Designing a minibinder against a Bacillota fructokinase

The target is fructokinase from Bacillota, with this sequence, which may cover just one domain: MNEKIYGSIEAGGTKFVCALGNEKFEVLERVSFPTTTPAETMPQVIAFFKEHQENLVGLGVGSFGPIDIHRESATYGYITSTPKLAWQNYDFVGELKKYFDLPIAWTTDVNAAAYG

The starting binder has this sequence: MNIELLSKRFSELTGKYIFVFNVNGEPVTVKADKDGKVTLRDLEGKVFTKYKEFLLIYEFLKKNFAKLKFPGLSKEKLNKIFEKIFKKLLKQ

Every structure and outcome here is a computer prediction, and none of the binding has been measured in an experiment.

Round one changes the binder's first strand with R9M, and the design ranks far worse than the start. R9 forms a salt bridge with the target's E29 and lies against its V31 and F48. With methionine, the binder cannot be placed reliably. Methionine is long but uncharged, so this version of the binder may depend on that charge pair.

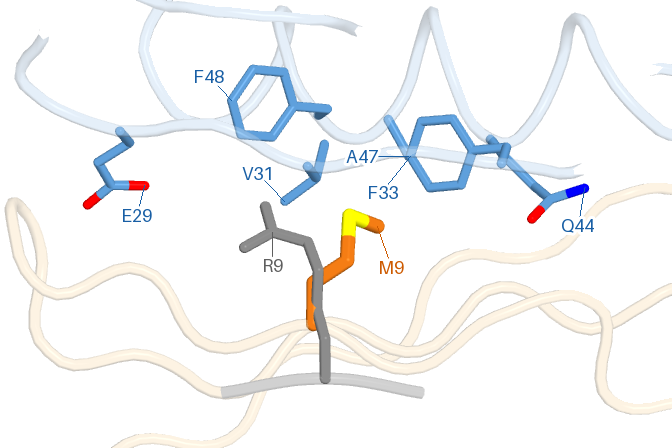
R9M near the target's E29, V31 and F48, with the old side chain gray, the new one orange and target residues blue. Throughout, dashed lines are the polar contacts of just the one model drawn; a bond that most other predictions lack is treated as absent in the text.

Round two tries K31E, on the binder's third strand, and ranks about the same. The lysine rests against the target's E51 and forms a salt bridge with it, while the glutamate only grazes it. Even a charge reversal is tolerated, which suggests this bridge contributes little. We keep the lysine.

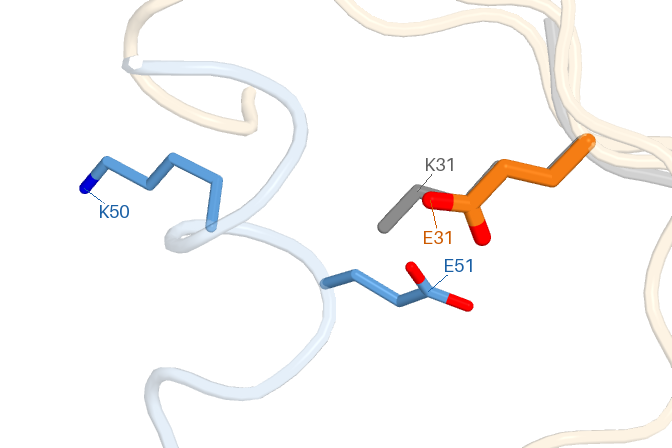
K31E beside the target's K50 and E51.

Round three combines L13R and K31F, and the result ranks worse. In a binder loop, L13 touches the target's E29 and H52. Arginine instead bridges to the target's E3 and lies along L28 and H52. F31 still touches the target's E51 but cannot pair with its charge. We cannot tell which change costs more, and neither is kept.

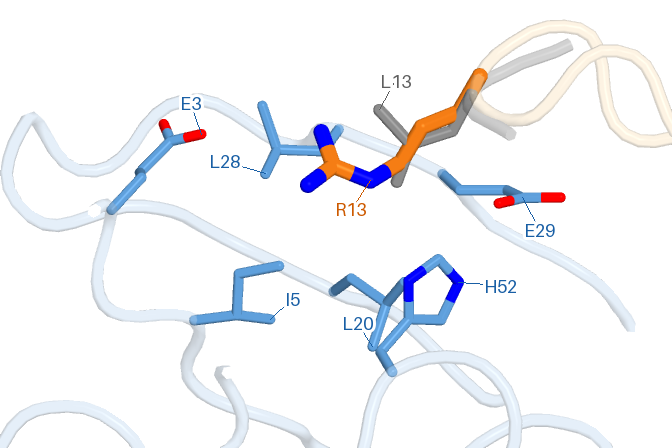
L13R among the target's E3, L28, E29 and H52.

In round four, K16R with T29V ranks better. On the binder's second strand, K16 has no lasting contact with the target, whereas arginine forms a salt bridge with the target's E51. Binder position 29 only brushes the target's A47, as threonine or as valine. Elsewhere, the backbone of binder E12 gains a hydrogen bond to the target's E29, and binder R9 leaves V31. The new bridge is a plausible reason for the gain, though valine also suits strands and neither change is tested alone. Both go into the best design so far.

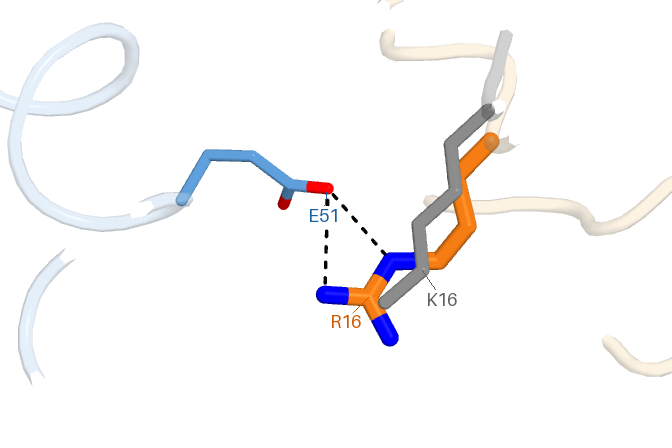
K16R with the target's E51.

Round five brings R9E, which ranks far worse than the best design so far. The binder's arginine pairs with the target's E29 and touches F48, and with glutamate no dependable complex emerges. An acid next to the acidic E29 would probably be repelled, so arginine stays.

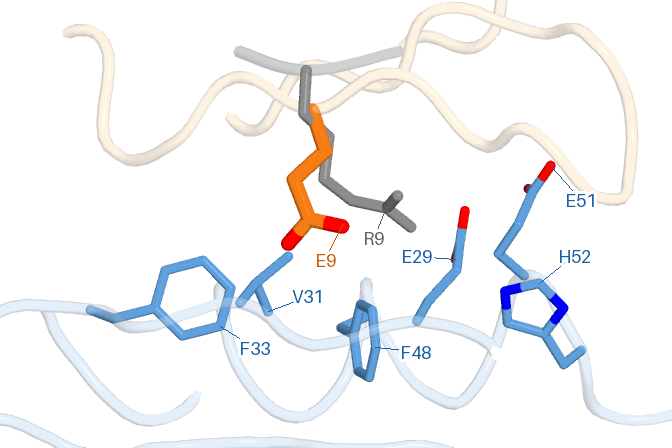
R9E laid onto the earlier design's pose, near the target's E29, F48 and E51.

Round six makes L13R on its own, and it ranks better. The binder's leucine lies against the target's L28, E29 and H52. Arginine touches I5, E29 and H52, makes hydrogen bonds to H52 and N55, and bonds through its backbone to E29. Its long stem can presumably cover surface as leucine does, while its tip reaches polar partners. Compared with round three, K31F is absent and R16 and V29 are present, so either difference could explain the reversal. We carry R13 forward.

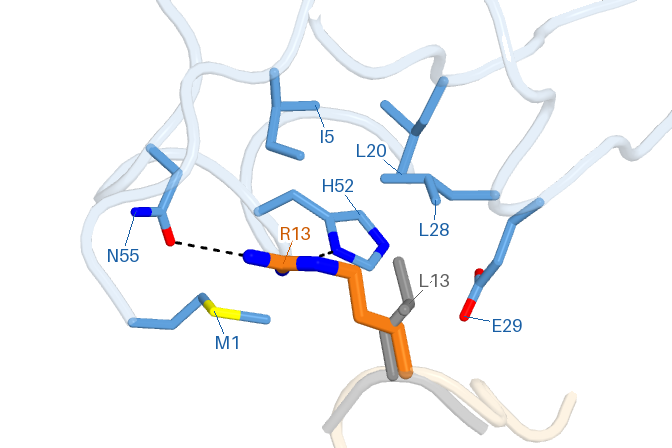
L13R among the target's I5, E29, H52 and N55.

Round seven pairs E12Y with R16W and ranks far worse. Binder position 12 skims the target's E29 before and after. Tryptophan at 16, however, gives up the salt bridge to the target's E51 and finds no stable contact in its place. The binder's R9 picks up a bridge to E51, but its K31 loses one, and its R13 loses hydrogen bonds to E29 and N55. The damage seems to spread through the polar network, although we cannot assign it to either change. Both are dropped.

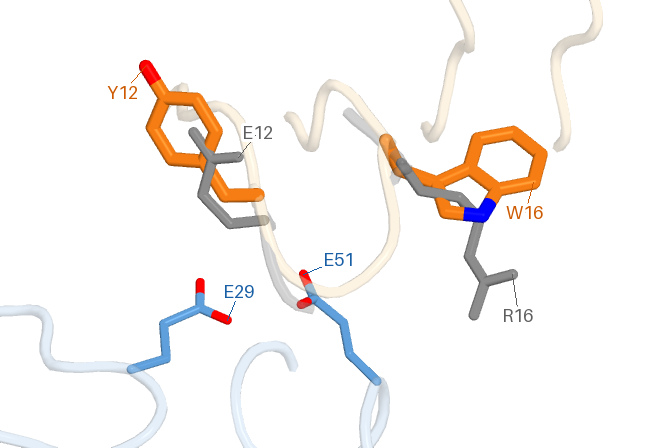
R16W and E12Y with the target's E29 and E51.

For round eight the changes are R9L and S11R, and again the design ranks far worse. Both binder residues engage the target's E29, R9 by a salt bridge and S11 by a hydrogen bond, and R9 also touches F48. The variant has no trustworthy placement. Leucine cannot pair with a charge, and arginine may be too large for the serine's spot, but these are untested guesses. We keep neither.

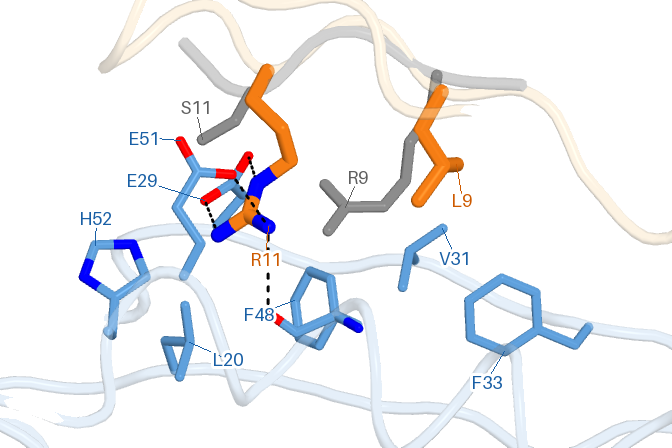
S11R and R9L near the target's E29, F48 and H52.

Round nine, P27K, also ranks far worse and is set aside. On the binder's third strand, P27 sits against P43 in a target helix, and with lysine the binding arrangement becomes uncertain. A flexible, charged chain is likely a poor substitute for a compact nonpolar ring, and the proline may also help shape the binder.

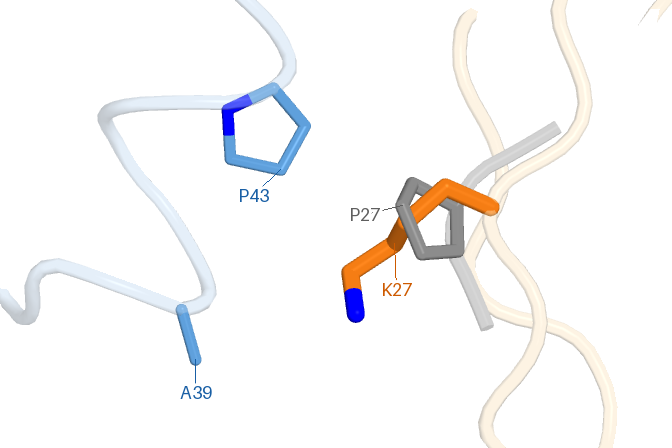
P27K beside the target's A39 and P43.

Round ten makes E12K, and the ranking hardly moves. Glutamate and lysine at this binder loop position both make only glancing contact with the target's E29. Opposite charges seem to offer little when the side chains scarcely meet, and E12 remains.

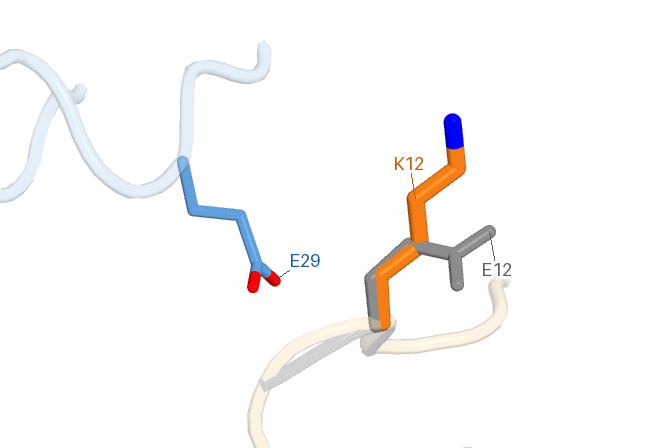
E12K beside the target's E29.

With S7Y and T14L, round eleven ranks far worse. The binder's S7, on the first strand, touches the target's Q44, while its T14, in the loop, rests on the target's E51 and hydrogen-bonds to it. The variant cannot be positioned with confidence. Tyrosine may crowd the strand, and leucine lacks the hydroxyl that suits an acidic neighbour. Either could be responsible, and both are discarded.

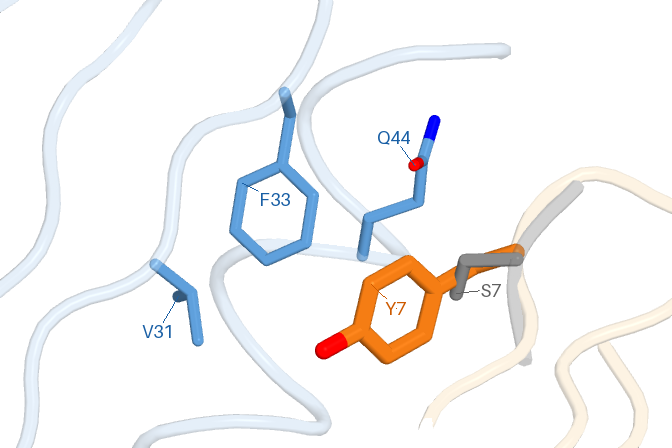
S7Y near the target's V31, F33 and Q44.

Round twelve combines R9M with F86R, and this design ranks better. Binder position 9 gives up its salt bridge to the target's E29, and methionine settles against the target's F33 and F48, aromatic rings that suit a flexible nonpolar chain. The binder's S7 now touches F33 and hydrogen-bonds to Q44, and its V20 also reaches Q44. Position 86, in the binder's second helix, has no persistent target contact as either residue.

Recall that R9M alone ranks far worse in round one. Perhaps R13 and R16 now supply enough polar anchoring to free position 9 for a hydrophobic role. F86R could also act through the binder's own structure, and this round cannot separate those explanations. Both changes join the best design so far.

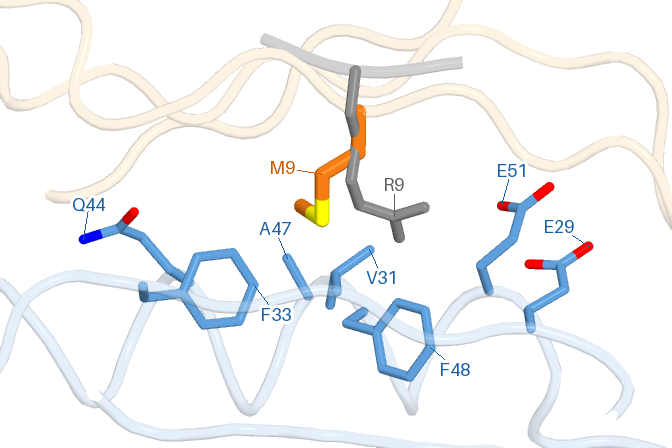
R9M among the target's E29, F33 and F48.

Round thirteen tests S7V and R16N, which together rank far worse. The binder's S7 fits against the target's F33 and Q44 and hydrogen-bonds to the latter, and its R16 lies along E51 in a salt bridge. No convincing complex is predicted for the variant. Valine has no hydroxyl, and asparagine is short and neutral, so each plausibly removes a polar link. Neither is retained.

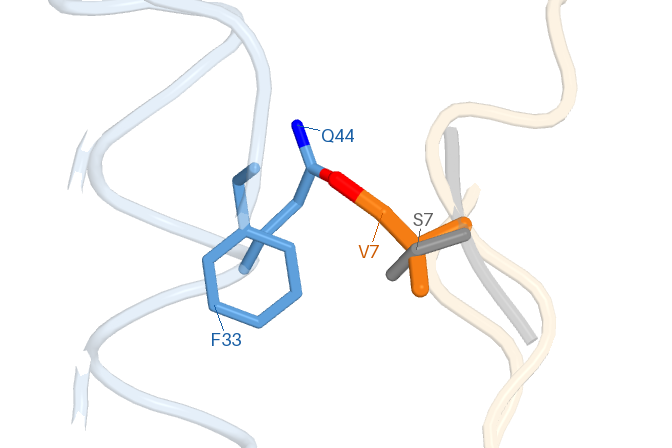
S7V with the target's F33 and Q44.

Round fourteen, S7I with E12F, likewise ranks far worse, and the binder has no reliable placement. Isoleucine cannot reproduce the serine's hydrogen bond to the target's Q44 and may crowd F33. Binder E12 bonds to the target's E29 through its backbone, which phenylalanine could in principle still do. Suspicion falls on position 7, although it is never changed alone. We drop both.

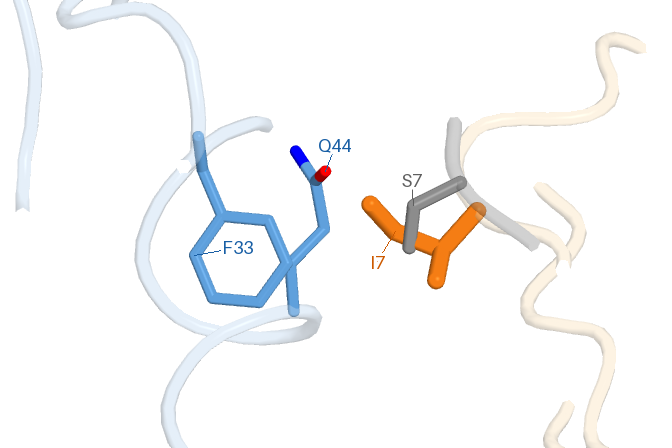
S7I laid onto the earlier design's pose, with the target's F33 and Q44.

In round fifteen, L43H ranks far worse. The binder's L43 sits in a loop and nestles against the target's P43, I46 and Y99, a largely hydrophobic patch. With histidine, the pose is no longer dependable. A flat, polar ring probably matches this patch poorly, so leucine stays.

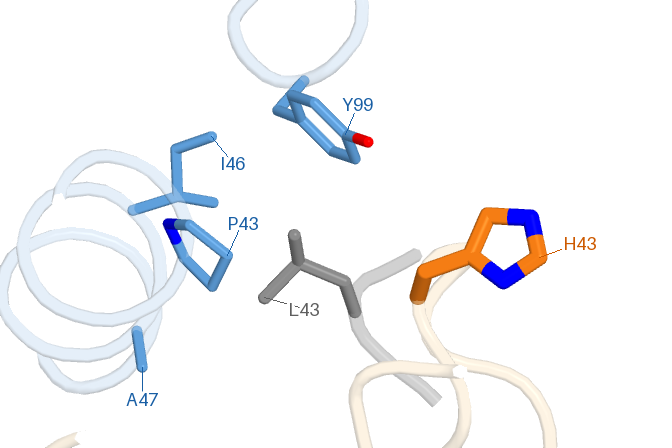
L43H laid onto the earlier design's pose, facing the target's P43, I46 and Y99.

Round sixteen puts R13H together with L43F and ranks far worse, again without a credible placement. Histidine is probably too short to span the target's I5, H52 and N55 as the binder's R13 does. Phenylalanine is bulkier than the leucine facing the target's P43, I46 and Y99. The effects are entangled, and neither change is kept.

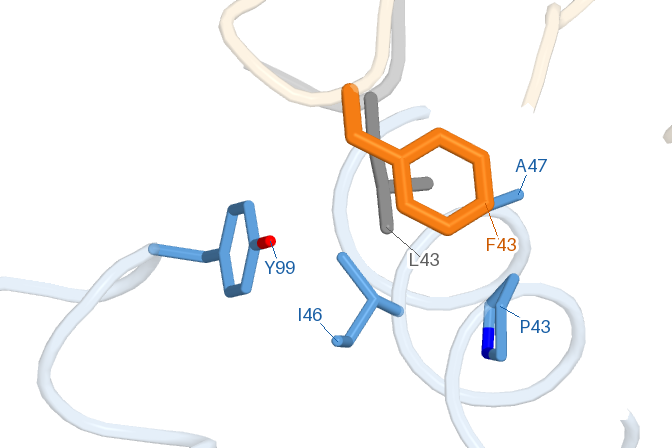
L43F laid onto the earlier design's pose, near the target's P43, I46 and Y99.

Round seventeen isolates L43F, and it still ranks far worse. Phenylalanine touches the same target residues as leucine, P43, I46 and Y99, while the neighbouring binder E44 loses its contact with Y99. These contacts do little to explain so large a drop. I would infer that shape matters here as well as hydrophobicity, and leucine remains.

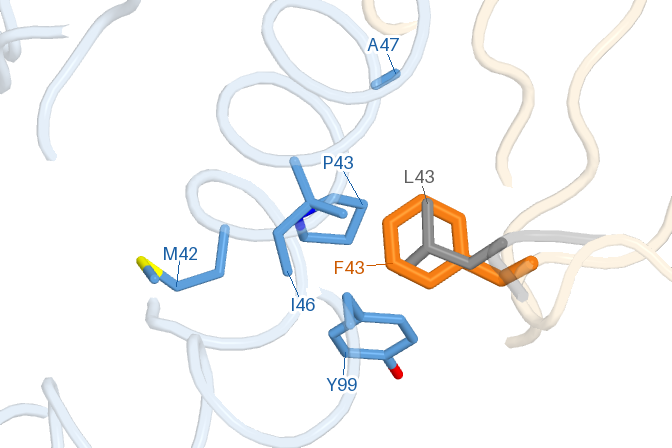
L43F against the target's P43, I46 and Y99.

Round eighteen makes R13S, and the design ranks far worse. Serine keeps the backbone bond to the target's E29 and makes hydrogen bonds to E29 and H52, and binder S11 gains one to H52. But arginine's close fit against the target's I5 and H52 is gone, as is its bond to N55. Nearby hydrogen bonds apparently cannot make up for that reach and coverage, so we keep R13.

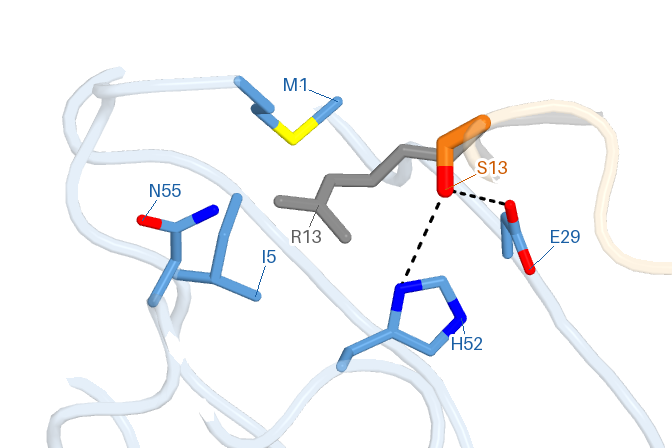
R13S among the target's I5, E29, H52 and N55.

Round nineteen tries L43I, which ranks about level with the best design so far. Like leucine, isoleucine meets the target's P43, I46 and Y99. Binder E44 again loses Y99, so that loss alone is unlikely to explain the phenylalanine result. The patch seems to accept a branched aliphatic side chain more readily than a ring. With nothing gained, leucine stays.

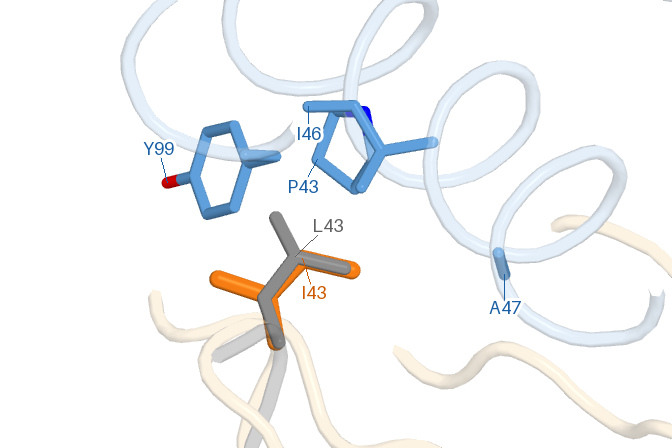
L43I against the target's P43, I46 and Y99.

The best design overall comes from round twelve and carries R9M, L13R, K16R, T29V and F86R. It ranks far better than the start, and its interface is predicted with confidence. Here is its sequence: MNIELLSKMFSERTGRYIFVFNVNGEPVVVKADKDGKVTLRDLEGKVFTKYKEFLLIYEFLKKNFAKLKFPGLSKEKLNKIFEKIRKKLLKQ

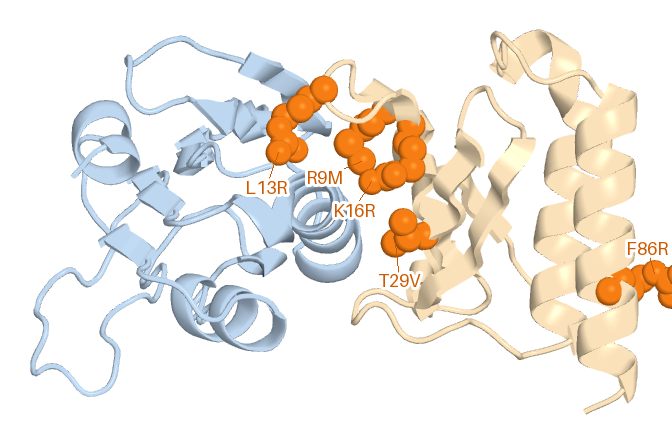
The whole final complex, with the target pale blue, the binder pale orange and the side chains that differ from the start as orange spheres.

So what does this target want? The predictions favor a long arginine at binder position 13, reaching the target's I5, H52 and N55, while the binder's S11 and the backbone at 12 and 13 hold the target's E29. They favor arginine at binder 16 and threonine at 14 facing the target's E51, and a small serine at 7 against its F33 and Q44, though the evidence for these, as for S11, comes from paired changes. For the nonpolar surface, they favor proline at binder 27 on the target's P43, and leucine or isoleucine at binder 43 against its P43, I46 and Y99. Methionine at binder 9 suits the target's F33 and F48, but is favored only alongside the other retained changes.

Charge reversals at binder 12 and 31 make little difference. What the predictions advise avoiding is an acid at binder 9, a tiny side chain at 13, lysine at 27, a ring at 43 and, less certainly, added bulk at 7 or loss of the positive charge at 16.